# Antibody replacements against holo-ACP synthase

The target was holo-ACP synthase from an Actinomycetota bacterium.

Target sequence: MDLVSVARLQHLLAVVGEPFSRKTWTTQEVTDCAGRTESLAARWAAKEATLKALGVGVDEIPMTDIEIYSQQSGAPELALSGRAAAAGRDAGLNCWSVSLSHDSGLAIAFVIGLGA

Starting antibody Fv, numbered sequentially along each chain: VH: EVQLVESGGGVVQPGGSLRLSCAVSGFTLRNVLMHWVRQAPGKGLDWVSLIFTLGSIAYYADSVKGRFTISRDSSKNSLYLQMNSLRTEDTALYYCAKEPFEETSDGYYTHLIWGQGTMVTVSS VL: DIQMTQSPSSLSASVGDRVTITCRASQSGIGNPNWYQQKPGKAPKLLIYVADKLASGVPSRFSGSGSGTDFTLTISSLQPEDFATYYCQQQYSYPLTFGPGTKVDIK

The predicted pose of the binder on its target:
């Protein structure tokens, strides 16, 4: 589980700008969020929670290797690629579940990795 | 407790290079804004550079752009400033600084937590 | 970039005096500047944040005010430990910019 302040994210987007967005969210994630900062914050929280579940340090995995898709139902689905996928295999985690929510200026994500 | 310790300053001729280091403790270099600010002897404070550590996204003052490079190494919990093509006007005490996230009932605000600085002297 | 100016550049004052330092921004809407105190050989120390809020451990003789483009730092009764250089800093946009400083000396 991880928490992200929407106010902090708004500040970072204003200060750091588009390079921050490009390094943190995929094009599909940005499209799926439709400009809603709360939705972007929830996905950032999910990526941070995934890194905790993988037990990896900062810089080891690009944030875009952890992607949150919106299914047709609107339900979020977590997918790993590149270095994140390799870390998942190394940790024996091959099944992922994610839940996202936001309220009162906070975004929250809960991530579970399962495997043998 | 946040601590910032700068090192790597020294005396160098114009056109030379130096690499400054900032060892941080009390926090990790994860999703943070870090700055370099300098102060020429007897002069005021002059912002030099910032880095947002996620993605190592950096910005520079016009006076140093193309000559200075800010970077970090999270495994050593350290921030760096590579200074090339040094000029006499780069002579200054160089501070590493952290921008904490602070929020009040009135919203977000920004300030700096400073190290003690490392002296760079550029003279022929 | 937002330019910050300060007035006066220096002043001499006696212990007990009321001291006022002004800071002006090159544009309006910059919100609430910070003020730093710097003694010789030391790093700057946060004194006032968000225009008028005292940092932890700062004596109540310090106060900040202002709006628009004009901001002030006031020391109601100057003490021996207050002889220093004072900087305002805008926190609205990057690059973060500082005023040129006001040196407060003993008379």
């Amino acid at each position: 589980m991880d928490l992200v302040s929407v106010a902090r994210l708004q500040h970072l987007l204003a200060v750091v700008g588009e390079p921050f967005s490009r390094k943190t969210w995929t094009t599909q994630e940005v499209t799926d969020c439709a400009g809603r900062t709360e939705s972007l914050a929830a996905r950032w929280a999910a990526k941070e929670a995934t890194l905790k579940a993988l037990g990896v340090g900062v810089d080891e995995i690009p944030m875009t290797d952890i992607e949150i898709y919106s299914q047709q139902s609107g339900a979020p689905e977590l997918a790993l690629s590149g270095r994140a996928a390799a870390a998942g295999r190394d940790a024996g985690l091959n099944c992922w579940s994610v839940s996202l929510s936001h309220d009162s200026g906070l975004a929250i994500a809960f991530v579970i990795g399962l495997g043998a | 407790e946040v601590q910032l310790v700068e090192s790597g300053g020294g005396v160098v001729q114009p056109g030379g290079s130096l690499r400054l280091s900032c060892a941080v403790s009390g926090f990790t270099l994860r999703n943070v804004l870090m700055h370099w600010v300098r102060q020429a002897p007897g002069k005021g404070l002059d912002w030099v550079s910032l880095i947002f550590t996620l993605g190592s996204i950096a910005y520079y003052a016009d006076s140093v752009k193309g000559r200075f490079t800010i970077s970090r190494d999270s495994s050593k919990n350290s921030l760096y400033l590579q200074m090339n093509s040094l000029r006499t006007e780069d002579t200054a005490l160089y501070y590493c600084a952290k921008e904490p996230f602070e929020e009040t009932s009135d919203g977000y605000y920004t300030h700096l937590i400073w190290g003690q600085g490392t002296m760079v002297t550029v003279s022929s | 970039d937002i330019q910050m100016t300060q007035s006066p550049s220096s002043l001499s004052a006696s212990v007990g005096d009321r001291v006022t330092i002004t800071c002006r921004a090159s544009q309006s809407g910059i919100g609430n500047p910070n003020w730093y105190q710097q003694k010789p050989g030391k790093a700057p120390k946060l004194l006032i944040y968000v225009a008028d809020k005292l940092a932890s451990g700062v004596p109540s003789r310090f106060s900040g005010s202002g709006s628009g483009t004009d901001f002030t730092l006031t020391i109601s009764s100057l003490q021996p430990e207050d002889f220093a250089t004072y900087y305002c800093q805008q926190q609205y946009s990057y690059p973060l910019t500082f005023g040129p400083g006001t040196k407060v000396d003993i008379k």

All structures and effects on binding came from computational prediction, and none was measured.

## 1. Heavy F101→A + Y108→T

The heavy F101→A + Y108→T variant was predicted to bind about as well as the starting sequence, which remained the working design. In CDR-H3, F101 had rested against target A7 and R8, and Y108 against target H11. Alanine only grazed R8 and threonine made no lasting contact. Neighbouring heavy Y109 took up packing against R8 and H11, which may have compensated.

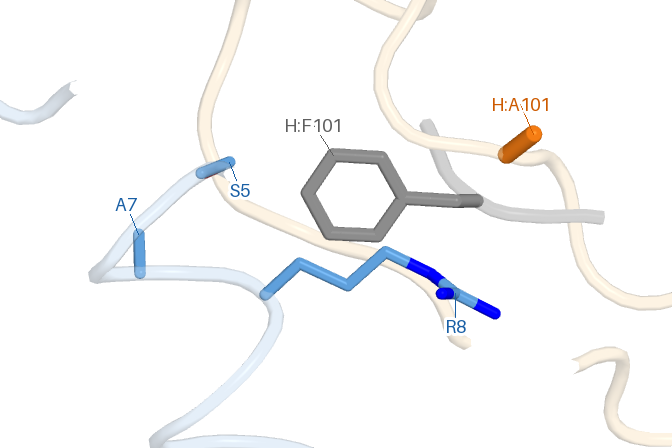
Heavy F101→A near target S5, A7 and R8, with the old side chain gray, the new one orange and target residues blue. Dashes in these pictures mark polar contacts in a single prediction; the text follows the consensus of the predictions, so the two can differ.

## 2. Heavy F52→I + L54→K

Against the working design, heavy F52→I + L54→K was strongly negative for computed binding, and no reliable pose emerged. These CDR-H2 residues had covered a hydrophobic patch, F52 touching target L12, V16, F20 and W44, and L54 touching target F20, T24, W44 and M63. Losing a ring and introducing a charge could each have been costly there.

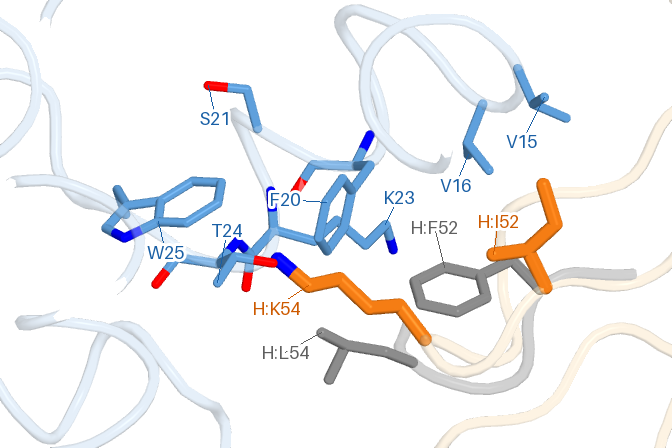
Heavy F52→I + L54→K laid onto the earlier pose, near target V16, F20, K23 and T24.

## 3. Heavy E99→T + F101→Q

With heavy E99→T + F101→Q, predicted affinity fell sharply and the antibody could not be placed confidently. E99 in CDR-H3 had hydrogen-bonded to target H11, which a short threonine might not reach. Since the F101 ring had been dispensable in variant 1, suspicion fell more on position 99.

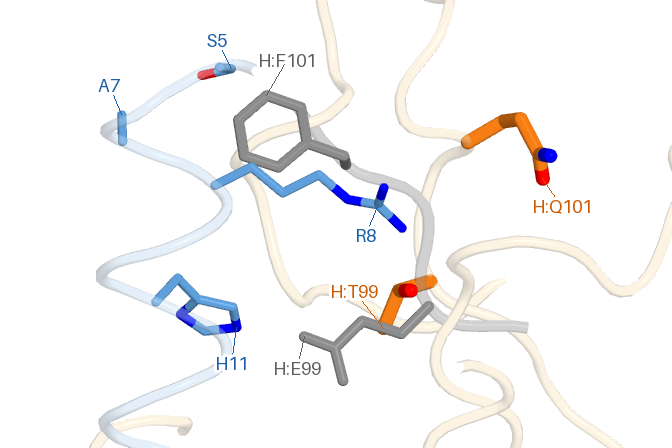
Heavy E99→T + F101→Q laid onto the earlier pose, near target A7, R8 and H11.

## 4. Heavy R30→T + F52→W

The heavy R30→T + F52→W variant was modelled to engage the target far less strongly, with no dependable pose. R30 in CDR-H1 had formed a salt bridge with target E48 and touched target V58. Threonine could not supply that charge, and tryptophan may have crowded the space F52 filled. The two effects could not be separated.

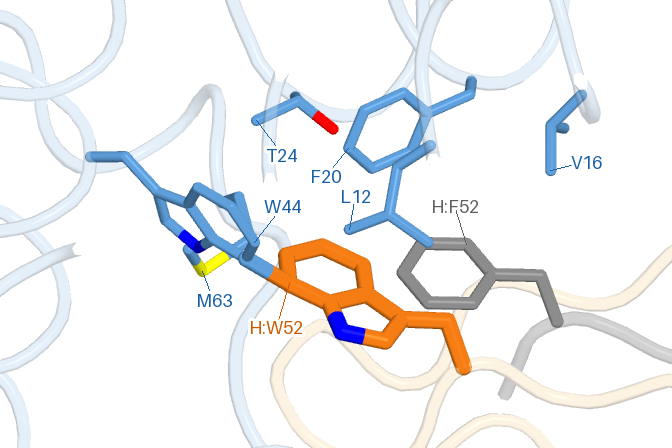
Heavy F52→W among target L12, V16, F20 and W44.

## 5. Heavy L33→V + Y108→F

The predicted grip of heavy L33→V + Y108→F was much looser, and its placement was uncertain. L33 in CDR-H1 had packed against target L12. Position 108 had tolerated a more drastic replacement in variant 1, so valine's shorter reach seemed a likelier cause than the missing hydroxyl.

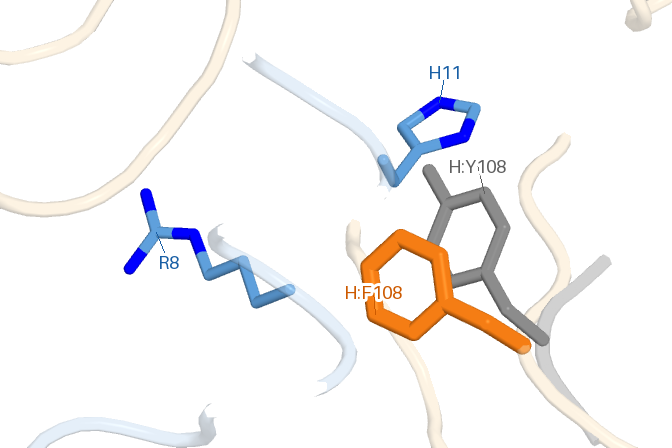
Heavy Y108→F near target R8 and H11.

## 6. Heavy F101→K + T104→D

The modelled interaction benefited from heavy F101→K + T104→D, and this became the working design. K101 still lay against target R8 despite their like charges, while position 104 made no lasting contact before or after. Heavy Y108 left target H11, but heavy E102 gained a salt bridge to target R8 and a hydrogen bond to the backbone of target S5. The benefit may have come from resettling CDR-H3, though neither replacement was tried alone.

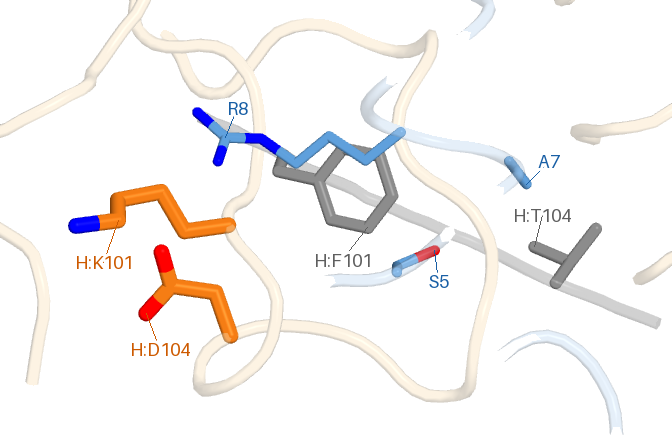
Heavy F101→K + T104→D near target S5, A7 and R8.

## 7. Light G31→T + P33→L

Light G31→T + P33→L was positive for computed binding, and both replacements were carried forward. Neither CDR-L1 position touched the target consistently before or after, so contacts did not explain the gain. Replacing glycine and proline can change a loop's preferred shape, making an indirect effect plausible.

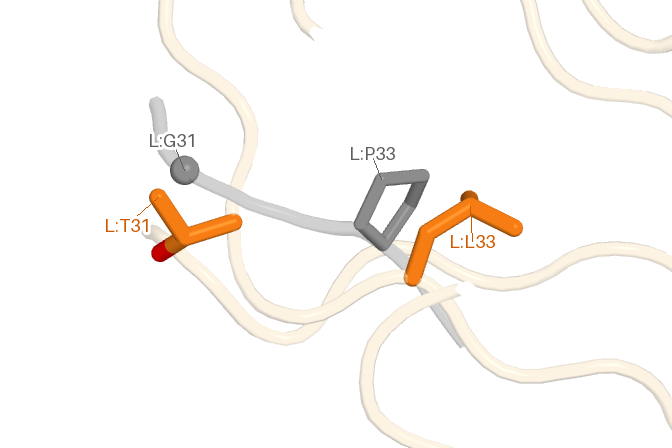
Light G31→T + P33→L, with no target residue close enough to draw.

## 8. Heavy G55→F

Heavy G55→F raised predicted affinity and joined the working design. The CDR-H2 glycine had only brushed target K23, whereas phenylalanine packed against target F20, K23, V58 and M63. The ring probably helped by covering available nonpolar surface. Its neighbours adjusted: heavy L54 gave up target F20, and heavy N31 traded a hydrogen bond with target E48 for one with target R8.

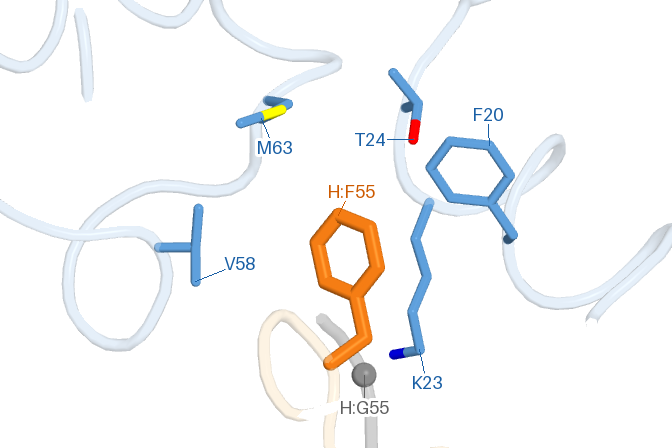
Heavy G55→F among target F20, K23, V58 and M63.

## 9. Heavy Y59→I

The heavy Y59→I variant was expected to engage the target about as strongly as the working design, and was not adopted. The CDR-H2 tyrosine had packed against target V16 and hydrogen-bonded to its backbone. Isoleucine merely skimmed target V15, suggesting that those contacts contributed little.

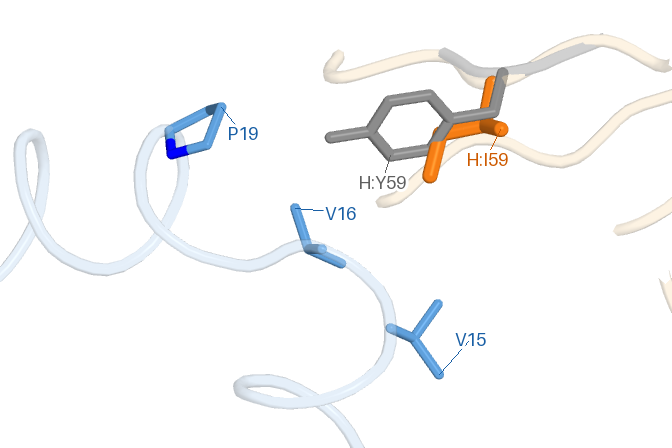
Heavy Y59→I near target V15, V16 and P19.

## 10. Heavy N31→W + I57→F

The computed grip of heavy N31→W + I57→F was far looser. N31 in CDR-H1 had hydrogen-bonded to target R8 and touched target W44. Tryptophan packed against both and against target L12, but lost the hydrogen bonds. In CDR-H2, F57 kept isoleucine's contacts with target V16, P19 and F20 and added K23. Further off, heavy E102 lost its bond to target S5. The extra packing apparently could not offset lost polar contacts or crowding, though either replacement could have been responsible.

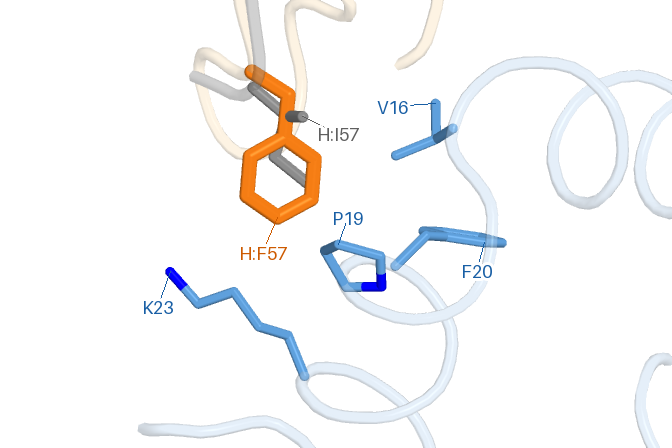
Heavy I57→F against target V16, P19, F20 and K23.

## 11. Heavy E99→D + light Y94→H

The predicted interaction suffered with heavy E99→D + light Y94→H. Aspartate kept the hydrogen bond and packing with target H11. In CDR-L3, histidine exchanged packing on target V15 for a bond to its backbone. Elsewhere, heavy K101 left target R8 and heavy E102 lost its bond to target S5. The shorter acid may have pulled CDR-H3 out of position, or the lost nonpolar contact may have mattered.

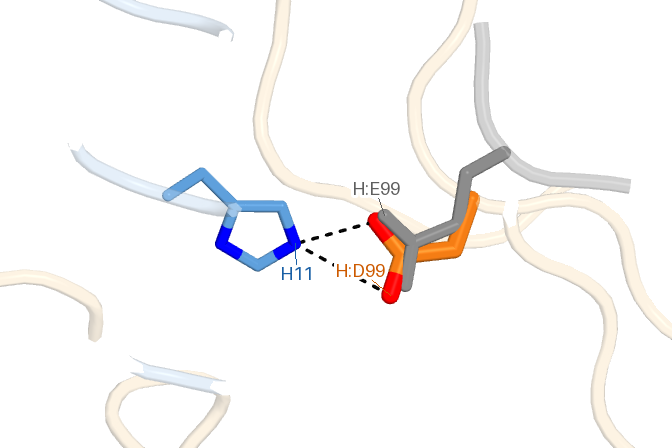
Heavy E99→D beside target H11.

## 12. Heavy L54→Y

Heavy L54→Y left computed binding essentially flat and was not kept. Tyrosine preserved leucine's packing against target W44 and V58, reached target E48 and M63, and hydrogen-bonded to W44 and E48. The cost of stripping water from these polar groups may have cancelled the benefit of the new contacts.

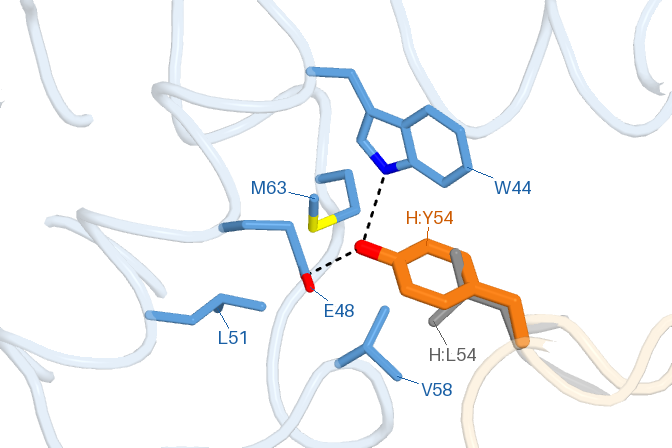
Heavy L54→Y among target W44, E48, V58 and M63.

## 13. Heavy L33→G

With heavy L33→G, predicted affinity dropped steeply and no trustworthy pose remained. Glycine removed the side chain that had met target L12, and may also have loosened CDR-H1. This single replacement showed that a residue with a modest footprint could be critical to the model.

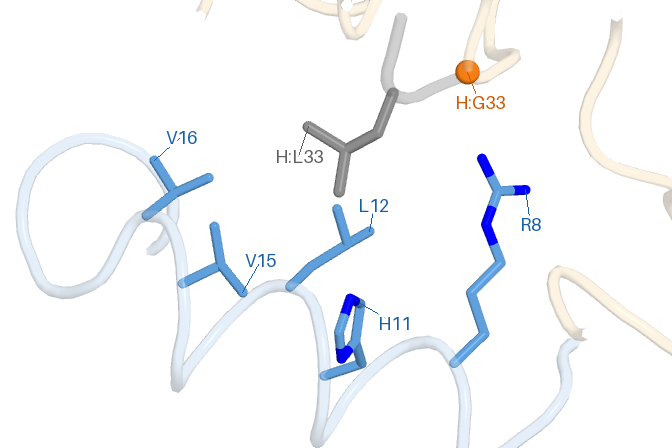
Heavy L33→G near target H11, L12 and V15.

## 14. Heavy L33→N + E102→D

The heavy L33→N + E102→D variant was predicted to engage the target much less strongly, and did not settle into a convincing pose. Asparagine is near leucine in size but polar, a poor partner for target L12. Aspartate shortened the side chain that had bonded to target S5. Earlier results made position 33 the stronger suspect.

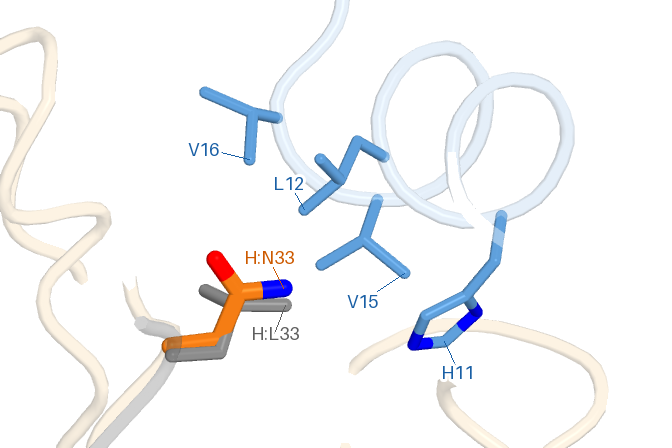
Heavy L33→N laid onto the earlier pose, near target H11, L12, V15 and V16.

## 15. Heavy E102→D + T110→S

The modelled grip of heavy E102→D + T110→S was neither tighter nor looser, so the working design stood. D102 only grazed target S5 and R8, and S110 lost threonine's packing against target H11. Heavy Y109 shifted from S5 to H11, perhaps filling in. Tolerance of D102 here pointed further to L33→N as the problem in variant 14.

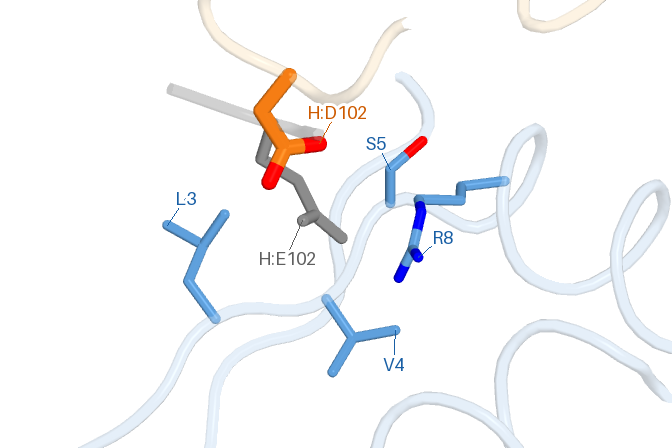
Heavy E102→D near target L3, V4, S5 and R8.

## 16. Heavy V32→N + F55→G

The predicted interaction suffered badly with heavy V32→N + F55→G, leaving no credible pose. Glycine surrendered the ring's packing against target F20, K23, V58 and M63. Yet variant 7 had held a pose with G55 and differed from this one only at position 32. Because V32 scarcely touched target R8, its role may have been to support CDR-H1.

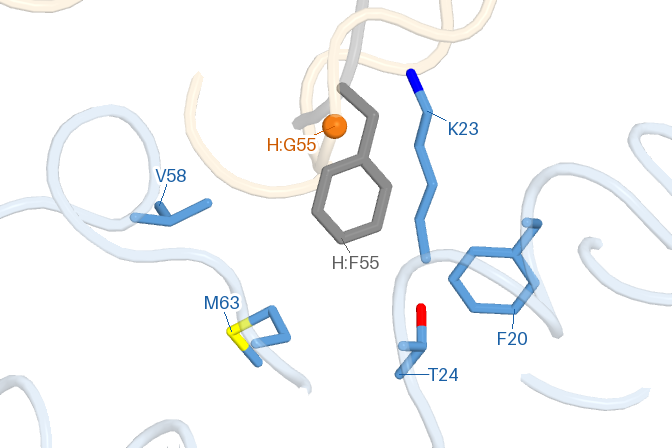
Heavy F55→G near target F20, K23, V58 and M63.

## 17. Heavy E102→L + light Y94→L

Heavy E102→L + light Y94→L was about neutral for computed binding and was not adopted. Heavy L102 exchanged the bond to target S5 for packing against target L3 and L106. Light L94 packed against target V15 as tyrosine had, suggesting that an aromatic ring was unnecessary there.

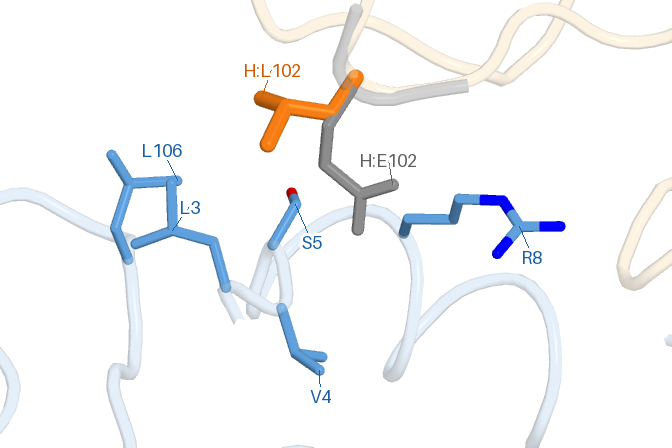
Heavy E102→L near target L3, S5 and L106.

## The final design and what the target favors

The best design was variant 8, carrying heavy G55→F + F101→K + T104→D and light G31→T + P33→L. It had a confidently modelled interface and was predicted to bind far better than the start.

Final sequence: VH: EVQLVESGGGVVQPGGSLRLSCAVSGFTLRNVLMHWVRQAPGKGLDWVSLIFTLFSIAYYADSVKGRFTISRDSSKNSLYLQMNSLRTEDTALYYCAKEPKEEDSDGYYTHLIWGQGTMVTVSS VL: DIQMTQSPSSLSASVGDRVTITCRASQSGITNLNWYQQKPGKAPKLLIYVADKLASGVPSRFSGSGSGTDFTLTISSLQPEDFATYYCQQQYSYPLTFGPGTKVDIK

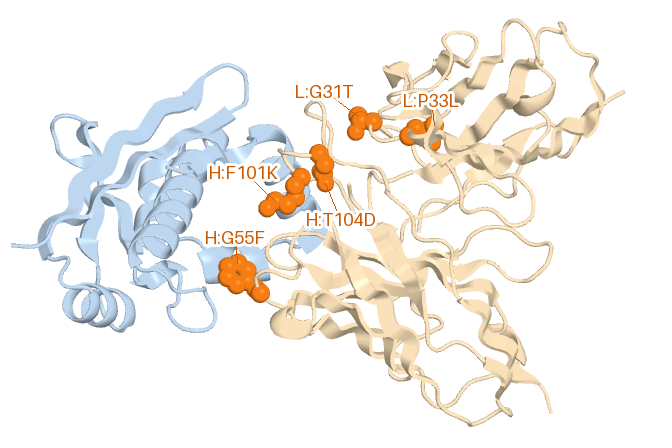
The final complex, with the target pale blue, the antibody pale orange and side chains that differ from the start as orange spheres.

The predictions favor a hydrophobic core against the target's helices. It includes leucine at heavy 33 against target L12, and phenylalanine at heavy 55 against target F20, K23, V58 and M63, both supported by single replacements. Paired replacements argue for keeping heavy F52 and I57, an uncharged residue such as leucine or tyrosine at heavy 54, and heavy V32 as probable loop support.

Around that core, the models favor retaining polar partners: heavy R30 for target E48, heavy N31 for target R8 and heavy E99 for target H11, although none was changed alone. A nonpolar side chain at light 94 appears to suit target V15. Heavy 59, 101, 102, 108 and 110 allow more freedom.

The predictions argue against shrinking heavy 33 or making it polar, and, less certainly, against charge in the hydrophobic patch, tryptophan at heavy 31 or 52, and shortening heavy E99. Added contacts alone did not ensure better predicted binding.